# Antibody Fv design against the IAA9 PB1 domain

The target is the PB1 domain of auxin-responsive protein IAA9 from Oryza sativa subsp. japonica.

Target sequence: ANYVKVKKEGDAIGRKVDLALHSSYDELAATLARMFPTNDHQGEKKMANDDHGDAAGPVVTYEDGDGDWMLVGDVPWDDFARSVKRLKILG

Starting design, numbered sequentially along each chain: VH: QVQLQQPGAELVMPGASVKLSCKASGYDFTRYTYHWVKQRPGEGLEWIGEIIPVLDKINDNQKFKGKATLTVDKSSSTAYMQLSSLTSEDSAVYYCARNRAPSWGGNEIKYWGQGTSVTVSS VL: DIQMTQSPSSLSASLGGKVTITCKASQDIYNRLAWYQHKPGKGPRLLIHYASTLQPGIPSRFSGSGSGRDYSFSISNLEPVDIATYYCLQSYSGRTFGAGTKLELK

All structures and binding effects here come from computation, not measurement.

## Trial 1

Phenylalanine in place of VH Tyr111, with tryptophan in place of VL Tyr30, produces predicted binding about equivalent to the starting design's. Without the hydroxyl, VH Phe111 still rests against target Asp54 but gives up the hydrogen bond to it and the contact with His52. VL Trp30 only grazes target Pro76, where tyrosine packed, and VH Lys57 loses its hydrogen bond to the target's Trp69 backbone. The contacts do not explain why these losses seem to cost nothing. The starting design remains the working design.

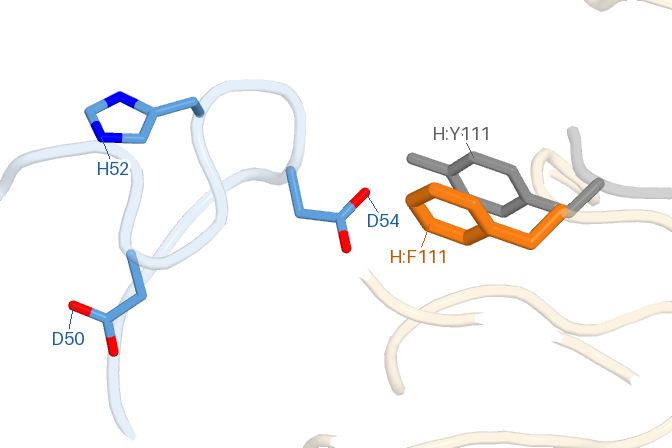
Phenylalanine (new, orange) in place of VH Tyr111 (old, gray), with target Asp50, His52 and Asp54 in blue. Only one of the repeated predictions is pictured each time, with dashes for its possible hydrogen bonds; the text goes by what most predictions agree on, which may be fewer bonds.

## Trial 2

Asparagine in place of VH Gly106 and glutamate in place of VH Lys110 greatly increase predicted affinity. In CDR-H3, VH Asn106 brushes target Gly73, while VH Glu110 abandons the lysine's salt bridge to target Asp54 and hydrogen bond to the His52 backbone. The pose shifts: VH Arg100 gains a hydrogen bond to the target's Asp51 backbone, and VH Ala101 leaves target Leu71. The benefit may lie in this rearrangement, since neither new side chain makes a firm contact. Both mutations enter the working design.

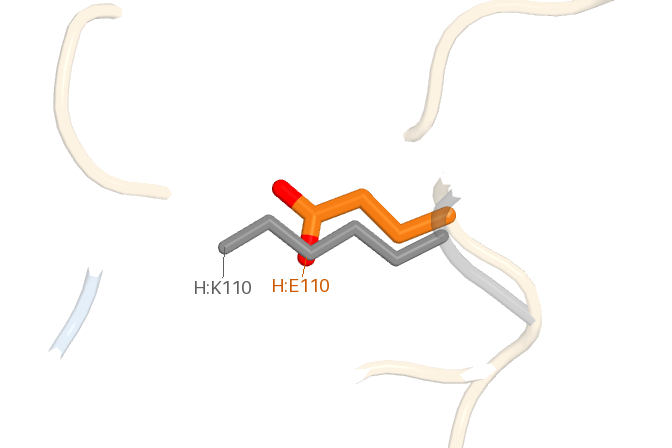
Glutamate in place of VH Lys110, with the old binder laid onto the new pose and no target residue close enough to draw.

## Trial 3

What valine in place of VH Lys57 and asparagine in place of VH Gly105 do is sharply reduce predicted binding. Previously, the lysine hydrogen-bonded to the target's Trp69 backbone and the glycine to the Gly73 backbone. Valine has no polar tip, and asparagine may restrict the loop, but the variant cannot be placed reliably enough to check either idea. The pair is dropped.

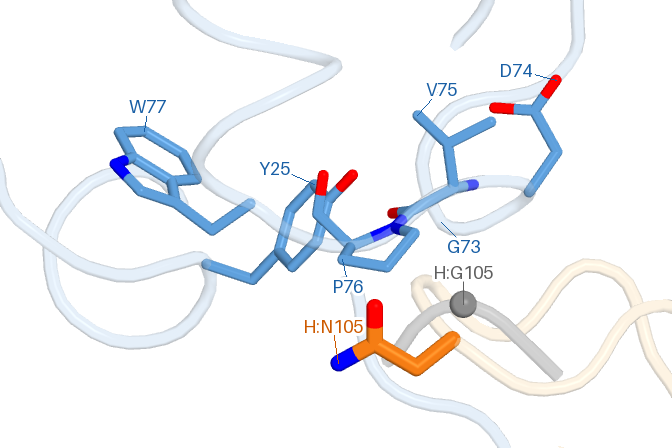
Asparagine in place of VH Gly105, laid onto the earlier pose near target Tyr25 and Gly73 through Trp77.

## Trial 4

Lysine in place of VH Tyr32 and lysine in place of VH Gly105 produce looser predicted binding than the working design. The CDR-H1 tyrosine lay against target Gly53 and hydrogen-bonded to the Gly53 and Ala55 backbones; its replacement finds no lasting partner. VH Lys105 trades the backbone bond with target Gly73 for a glancing contact with Asp26. VH Tyr27 picks up target Asp54, apparently too little compensation. Neither mutation is kept.

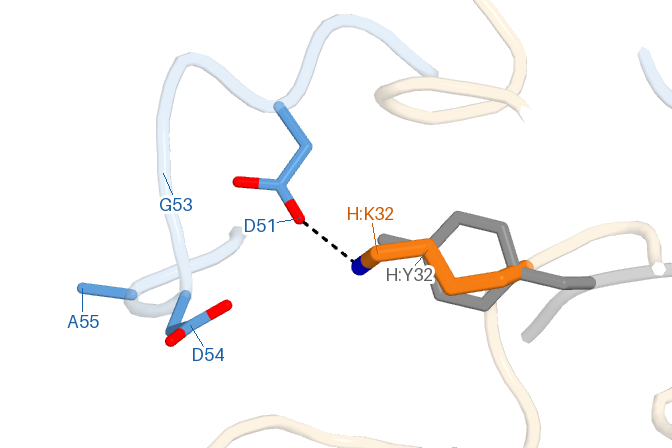
Lysine in place of VH Tyr32, near target Asp51, Gly53, Asp54 and Ala55.

## Trial 5

Alanine in place of VH Arg100 and glycine in place of VH Asn106 decrease predicted affinity. The long arginine hydrogen-bonded to the target's Asp50 and Asp51 backbones, which alanine cannot reach. VH position 106 skims target Gly73 either way. VH Val2, Tyr27 and Tyr32 gain contacts around target Gly53 and Asp54, while VH Leu55 slips off target Leu71. Losing the arginine is a plausible cause, though the pair also undoes part of trial 2. The working design stands.

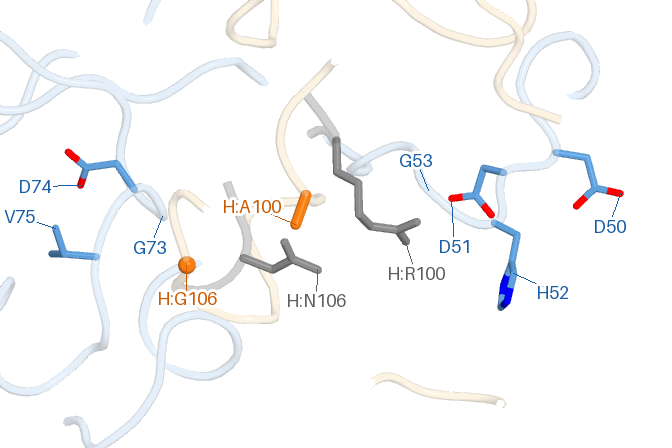
Alanine in place of VH Arg100 and glycine in place of VH Asn106, near target Asp50, Asp51 and Gly73.

## Trial 6

The effect of asparagine in place of VH Ile52 and leucine in place of VH Trp104 is a large drop in predicted binding. The CDR-H2 isoleucine packed against target Leu71, and the polar asparagine loses that contact. Nearby, VH Val54 leaves target Leu90 and VH Lys57 releases the target's Trp69 backbone. VH Leu104 settles among target Leu28, Ala29, Val60 and Val72, whereas tryptophan lay against Tyr25 and Asp26. The contacts suggest that CDR-H2 loses its grip, although the mutations are not separated here. Both are discarded.

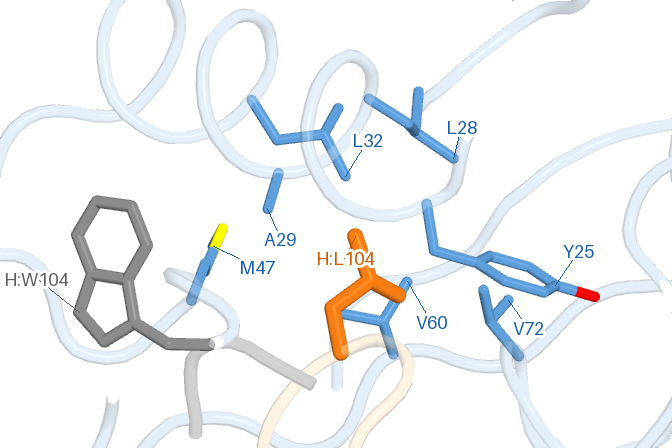
Leucine in place of VH Trp104, with the old binder laid onto the new pose, near target Tyr25, Leu28, Ala29, Val60 and Val72.

## Trial 7

Valine in place of VH Ile52 produces looser predicted binding than the working design. It still meets target Leu71 but is a carbon shorter, so it probably fills the space less completely. Together with trial 6, this suggests that the position needs both hydrophobicity and reach. Isoleucine stays.

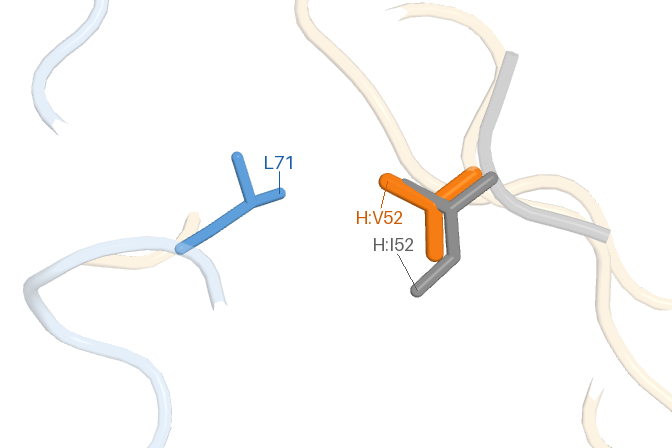
Valine in place of VH Ile52, beside target Leu71.

## Trial 8

Leucine in place of VH Tyr27 and glycine in place of VH Ser103 lower predicted affinity. VH Leu27 grazes target Asp54, where tyrosine had no stable contact. The serine's backbone hydrogen bond with target Gly73 fades to a light touch. Glycine can make the same bond, so its flexibility may be loosening CDR-H3, but the leucine could also contribute. Neither is carried forward.

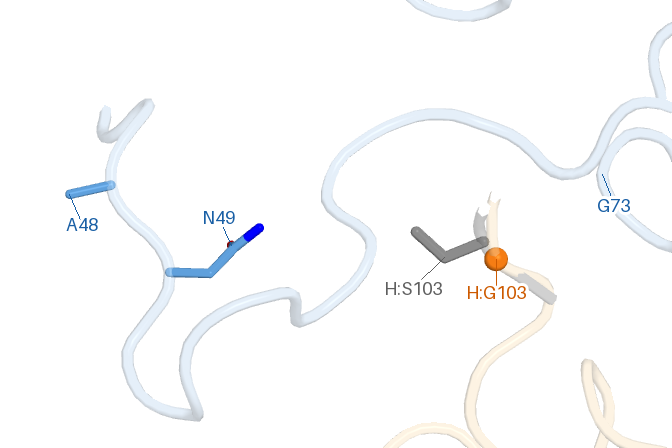
Glycine in place of VH Ser103, near target Ala48, Asn49 and Gly73.

## Trial 9

What threonine in place of VH Ala101 does is cut predicted binding severely. Alanine sat against target Asn49; threonine lies against Val59 and Leu71 instead, and neighbouring VH Arg100 loses its hydrogen bond to the target's Asp51 backbone. The larger, branched side chain may push CDR-H3 out of position, outweighing the new hydrophobic contacts. Alanine is retained.

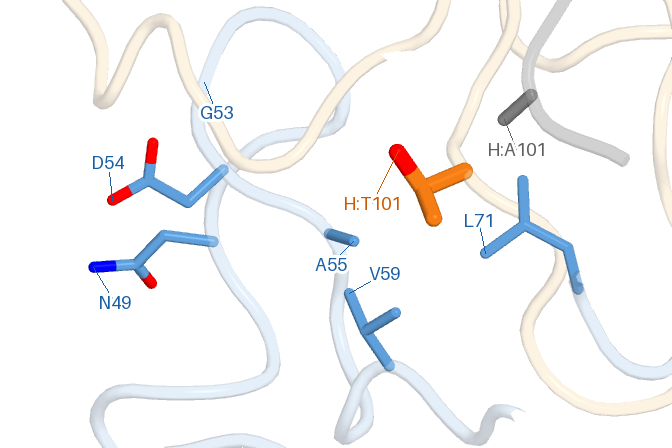
Threonine in place of VH Ala101, near target Asn49, Val59 and Leu71.

## Trial 10

Valine in place of VH Lys57, with tyrosine in place of VH Asn107, produces far looser predicted binding than the working design. The lysine bonded to the target's Trp69 backbone, and the asparagine rested on target Asp74, where a ring might crowd. No dependable pose emerges. Sharing this result with trial 3 makes the valine a suspect, though it is never tested alone. Both mutations are set aside.

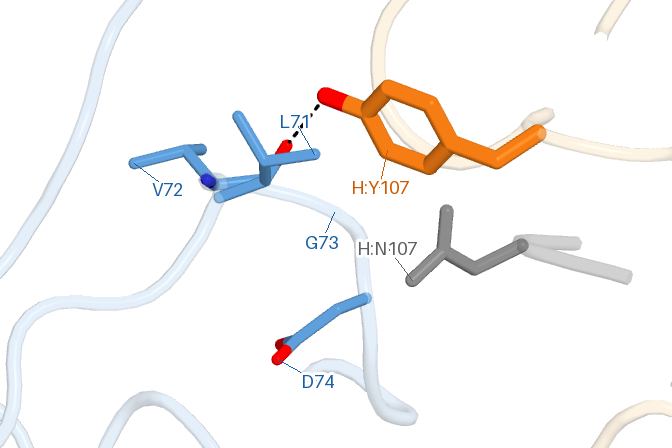
Tyrosine in place of VH Asn107, near target Leu71, Val72, Gly73 and Asp74.

## Trial 11

Valine in place of VL Ser91 and serine in place of VL Tyr92 increase predicted affinity. Neither CDR-L3 position held a steady contact in the working design; now both lightly touch target Asp74, and the serine also skims Val75 and Pro76. New packing appears between VL Arg32 and target Pro76, VL Pro56 and target His52, and VH Trp104 and target Ala48. The pair may help indirectly, by letting the Fv seat more closely. Both join the working design.

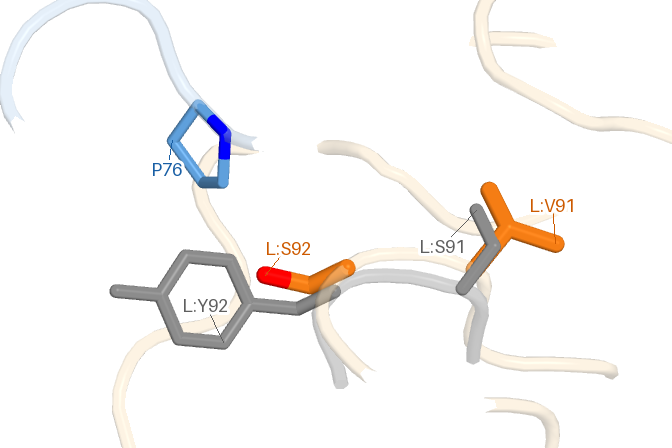
Serine in place of VL Tyr92 and valine in place of VL Ser91, with the old binder laid onto the new pose, near target Pro76.

## Trial 12

The effect of arginine in place of VL Tyr30 is to reduce predicted binding. The ring's packing on target Pro76 gives way to a salt bridge with Asp79. VL Arg32 also pairs with target Asp79, losing its hydrogen bonds to the Gly73 and Val75 backbones, and VH Pro102 leaves target Ala56. The salt bridges seem to be worth less than the fit they displace. Tyrosine stays.

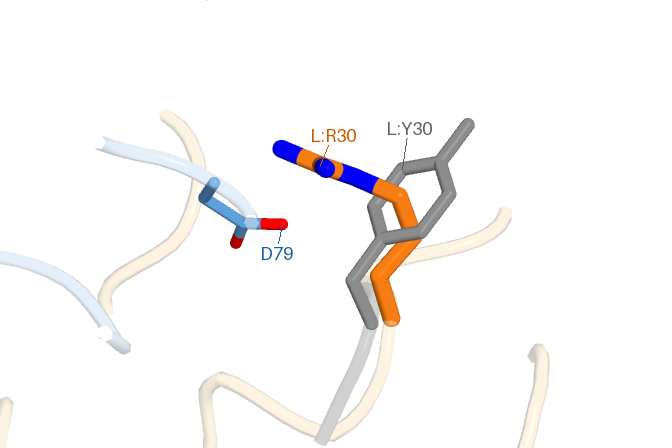
Arginine in place of VL Tyr30, with the old binder laid onto the new pose, near target Asp79.

## Trial 13

Glycine in place of VH Arg100 and tyrosine in place of VL Arg32 produce looser predicted binding than the working design. The glycine loses the hydrogen bond to the target's Asp51 backbone and only brushes Gly53. The tyrosine keeps target Pro76 and bonds to the Trp77 backbone, but does not reproduce arginine's bonds to the Gly73, Asp74 and Val75 backbones. VH Trp104 and Tyr111 also lose contacts, while VH Pro102 gains target Val59. Either arginine's hydrogen-bond donors could be what is missed. Both arginines remain.

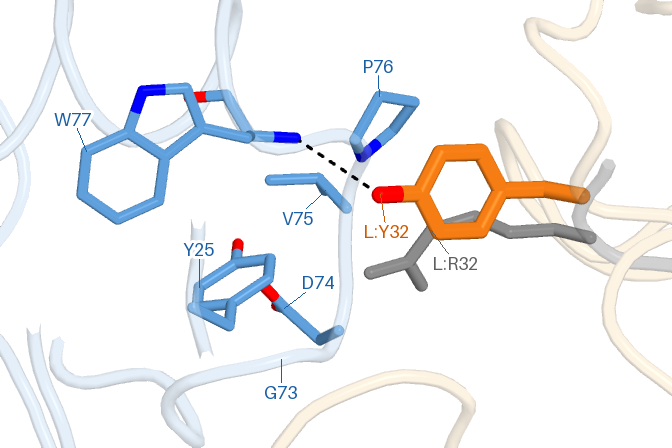
Tyrosine in place of VL Arg32, near target Tyr25 and Gly73 through Trp77.

## Trial 14

Leucine in place of VH Trp104 raises predicted affinity. Tryptophan spread across target Tyr25, Leu28, Ala29, Leu32, Met47, Ala48, Val60 and Val72, and hydrogen-bonded to the Met47 backbone. Leucine keeps Ala29, Val60, Val72 and the backbone bond with Val72, and adds Pro58. VH Tyr111 and VL Pro56 let go of target His52. Lost contacts do not explain a gain, but a compact side chain may fit with less strain. This casts further suspicion on the asparagine in trial 6, although that background differed. Leucine enters the working design.

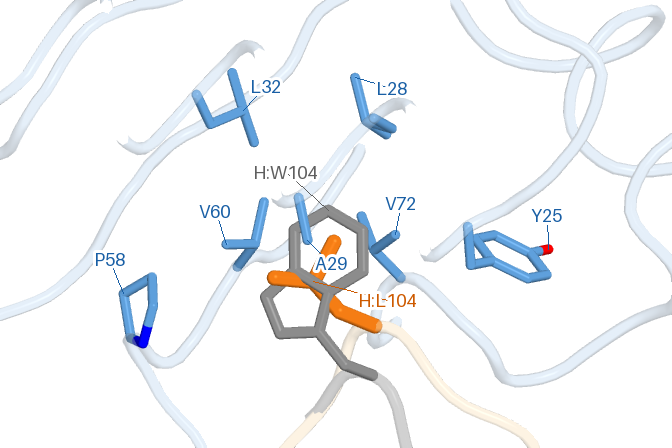
Leucine in place of VH Trp104, near target Ala29, Pro58, Val60 and Val72.

## Trial 15

What serine in place of VH Gly105 and valine in place of VH Asn107 do is weaken predicted binding. The original residues lightly touched the target around Val72 and Gly73. Serine now hydrogen-bonds to target Asp26 and valine packs against Gly73, so the contacts alone do not account for the decline. Every replacement of VH Gly105 fares worse, hinting that the loop needs glycine's backbone freedom, though each comes with another mutation. The pair is not kept.

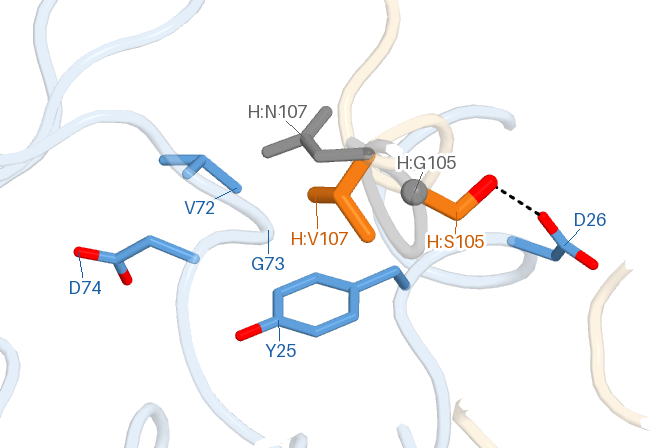
Serine in place of VH Gly105 and valine in place of VH Asn107, near target Tyr25, Asp26, Val72, Gly73 and Asp74.

## Final design and target preferences

The best design comes from trial 14 and carries VH Leu104, Asn106 and Glu110 with VL Val91 and Ser92. It has a confidently modelled interface and is predicted to bind far better than the start.

Final sequence: VH: QVQLQQPGAELVMPGASVKLSCKASGYDFTRYTYHWVKQRPGEGLEWIGEIIPVLDKINDNQKFKGKATLTVDKSSSTAYMQLSSLTSEDSAVYYCARNRAPSLGNNEIEYWGQGTSVTVSS VL: DIQMTQSPSSLSASLGGKVTITCKASQDIYNRLAWYQHKPGKGPRLLIHYASTLQPGIPSRFSGSGSGRDYSFSISNLEPVDIATYYCLQVSSGRTFGAGTKLELK

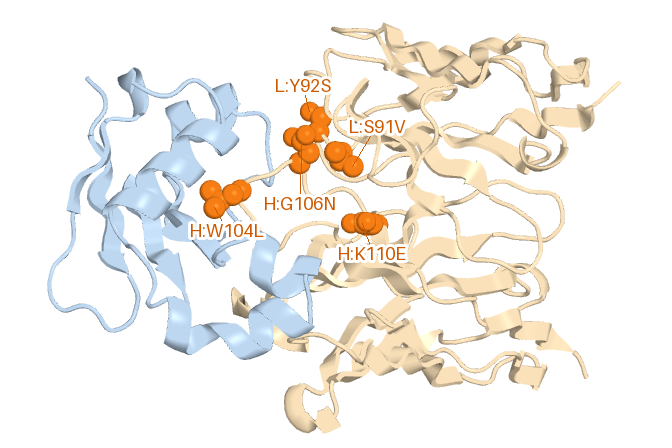
The final complex, with the target pale blue, the binder pale orange and side chains that differ from the start as orange spheres.

The predictions favor aliphatic side chains on the target's hydrophobic surface: VH Leu104 against target Ala29, Pro58, Val60 and Val72, VH Ile52 against Leu71, VH Val54 against Leu90, and VH Leu55 across Thr61 and Trp69 to Leu71. VL Tyr30 supplies a ring for target Pro76.

Around this core, they favor hydrogen bonds to the target's backbone: VL Arg32 to target Gly73 through Val75, VH Arg31 to Gly57, and VH Ser103 to Pro58 and Val60. Keeping VH Tyr32, Lys57, Arg100 and Gly105 also looks prudent, on evidence from paired mutations only.

They disfavor shortening VH Ile52 or making it polar, enlarging VH Ala101, and trading packing or backbone bonds for salt bridges to the target's aspartates.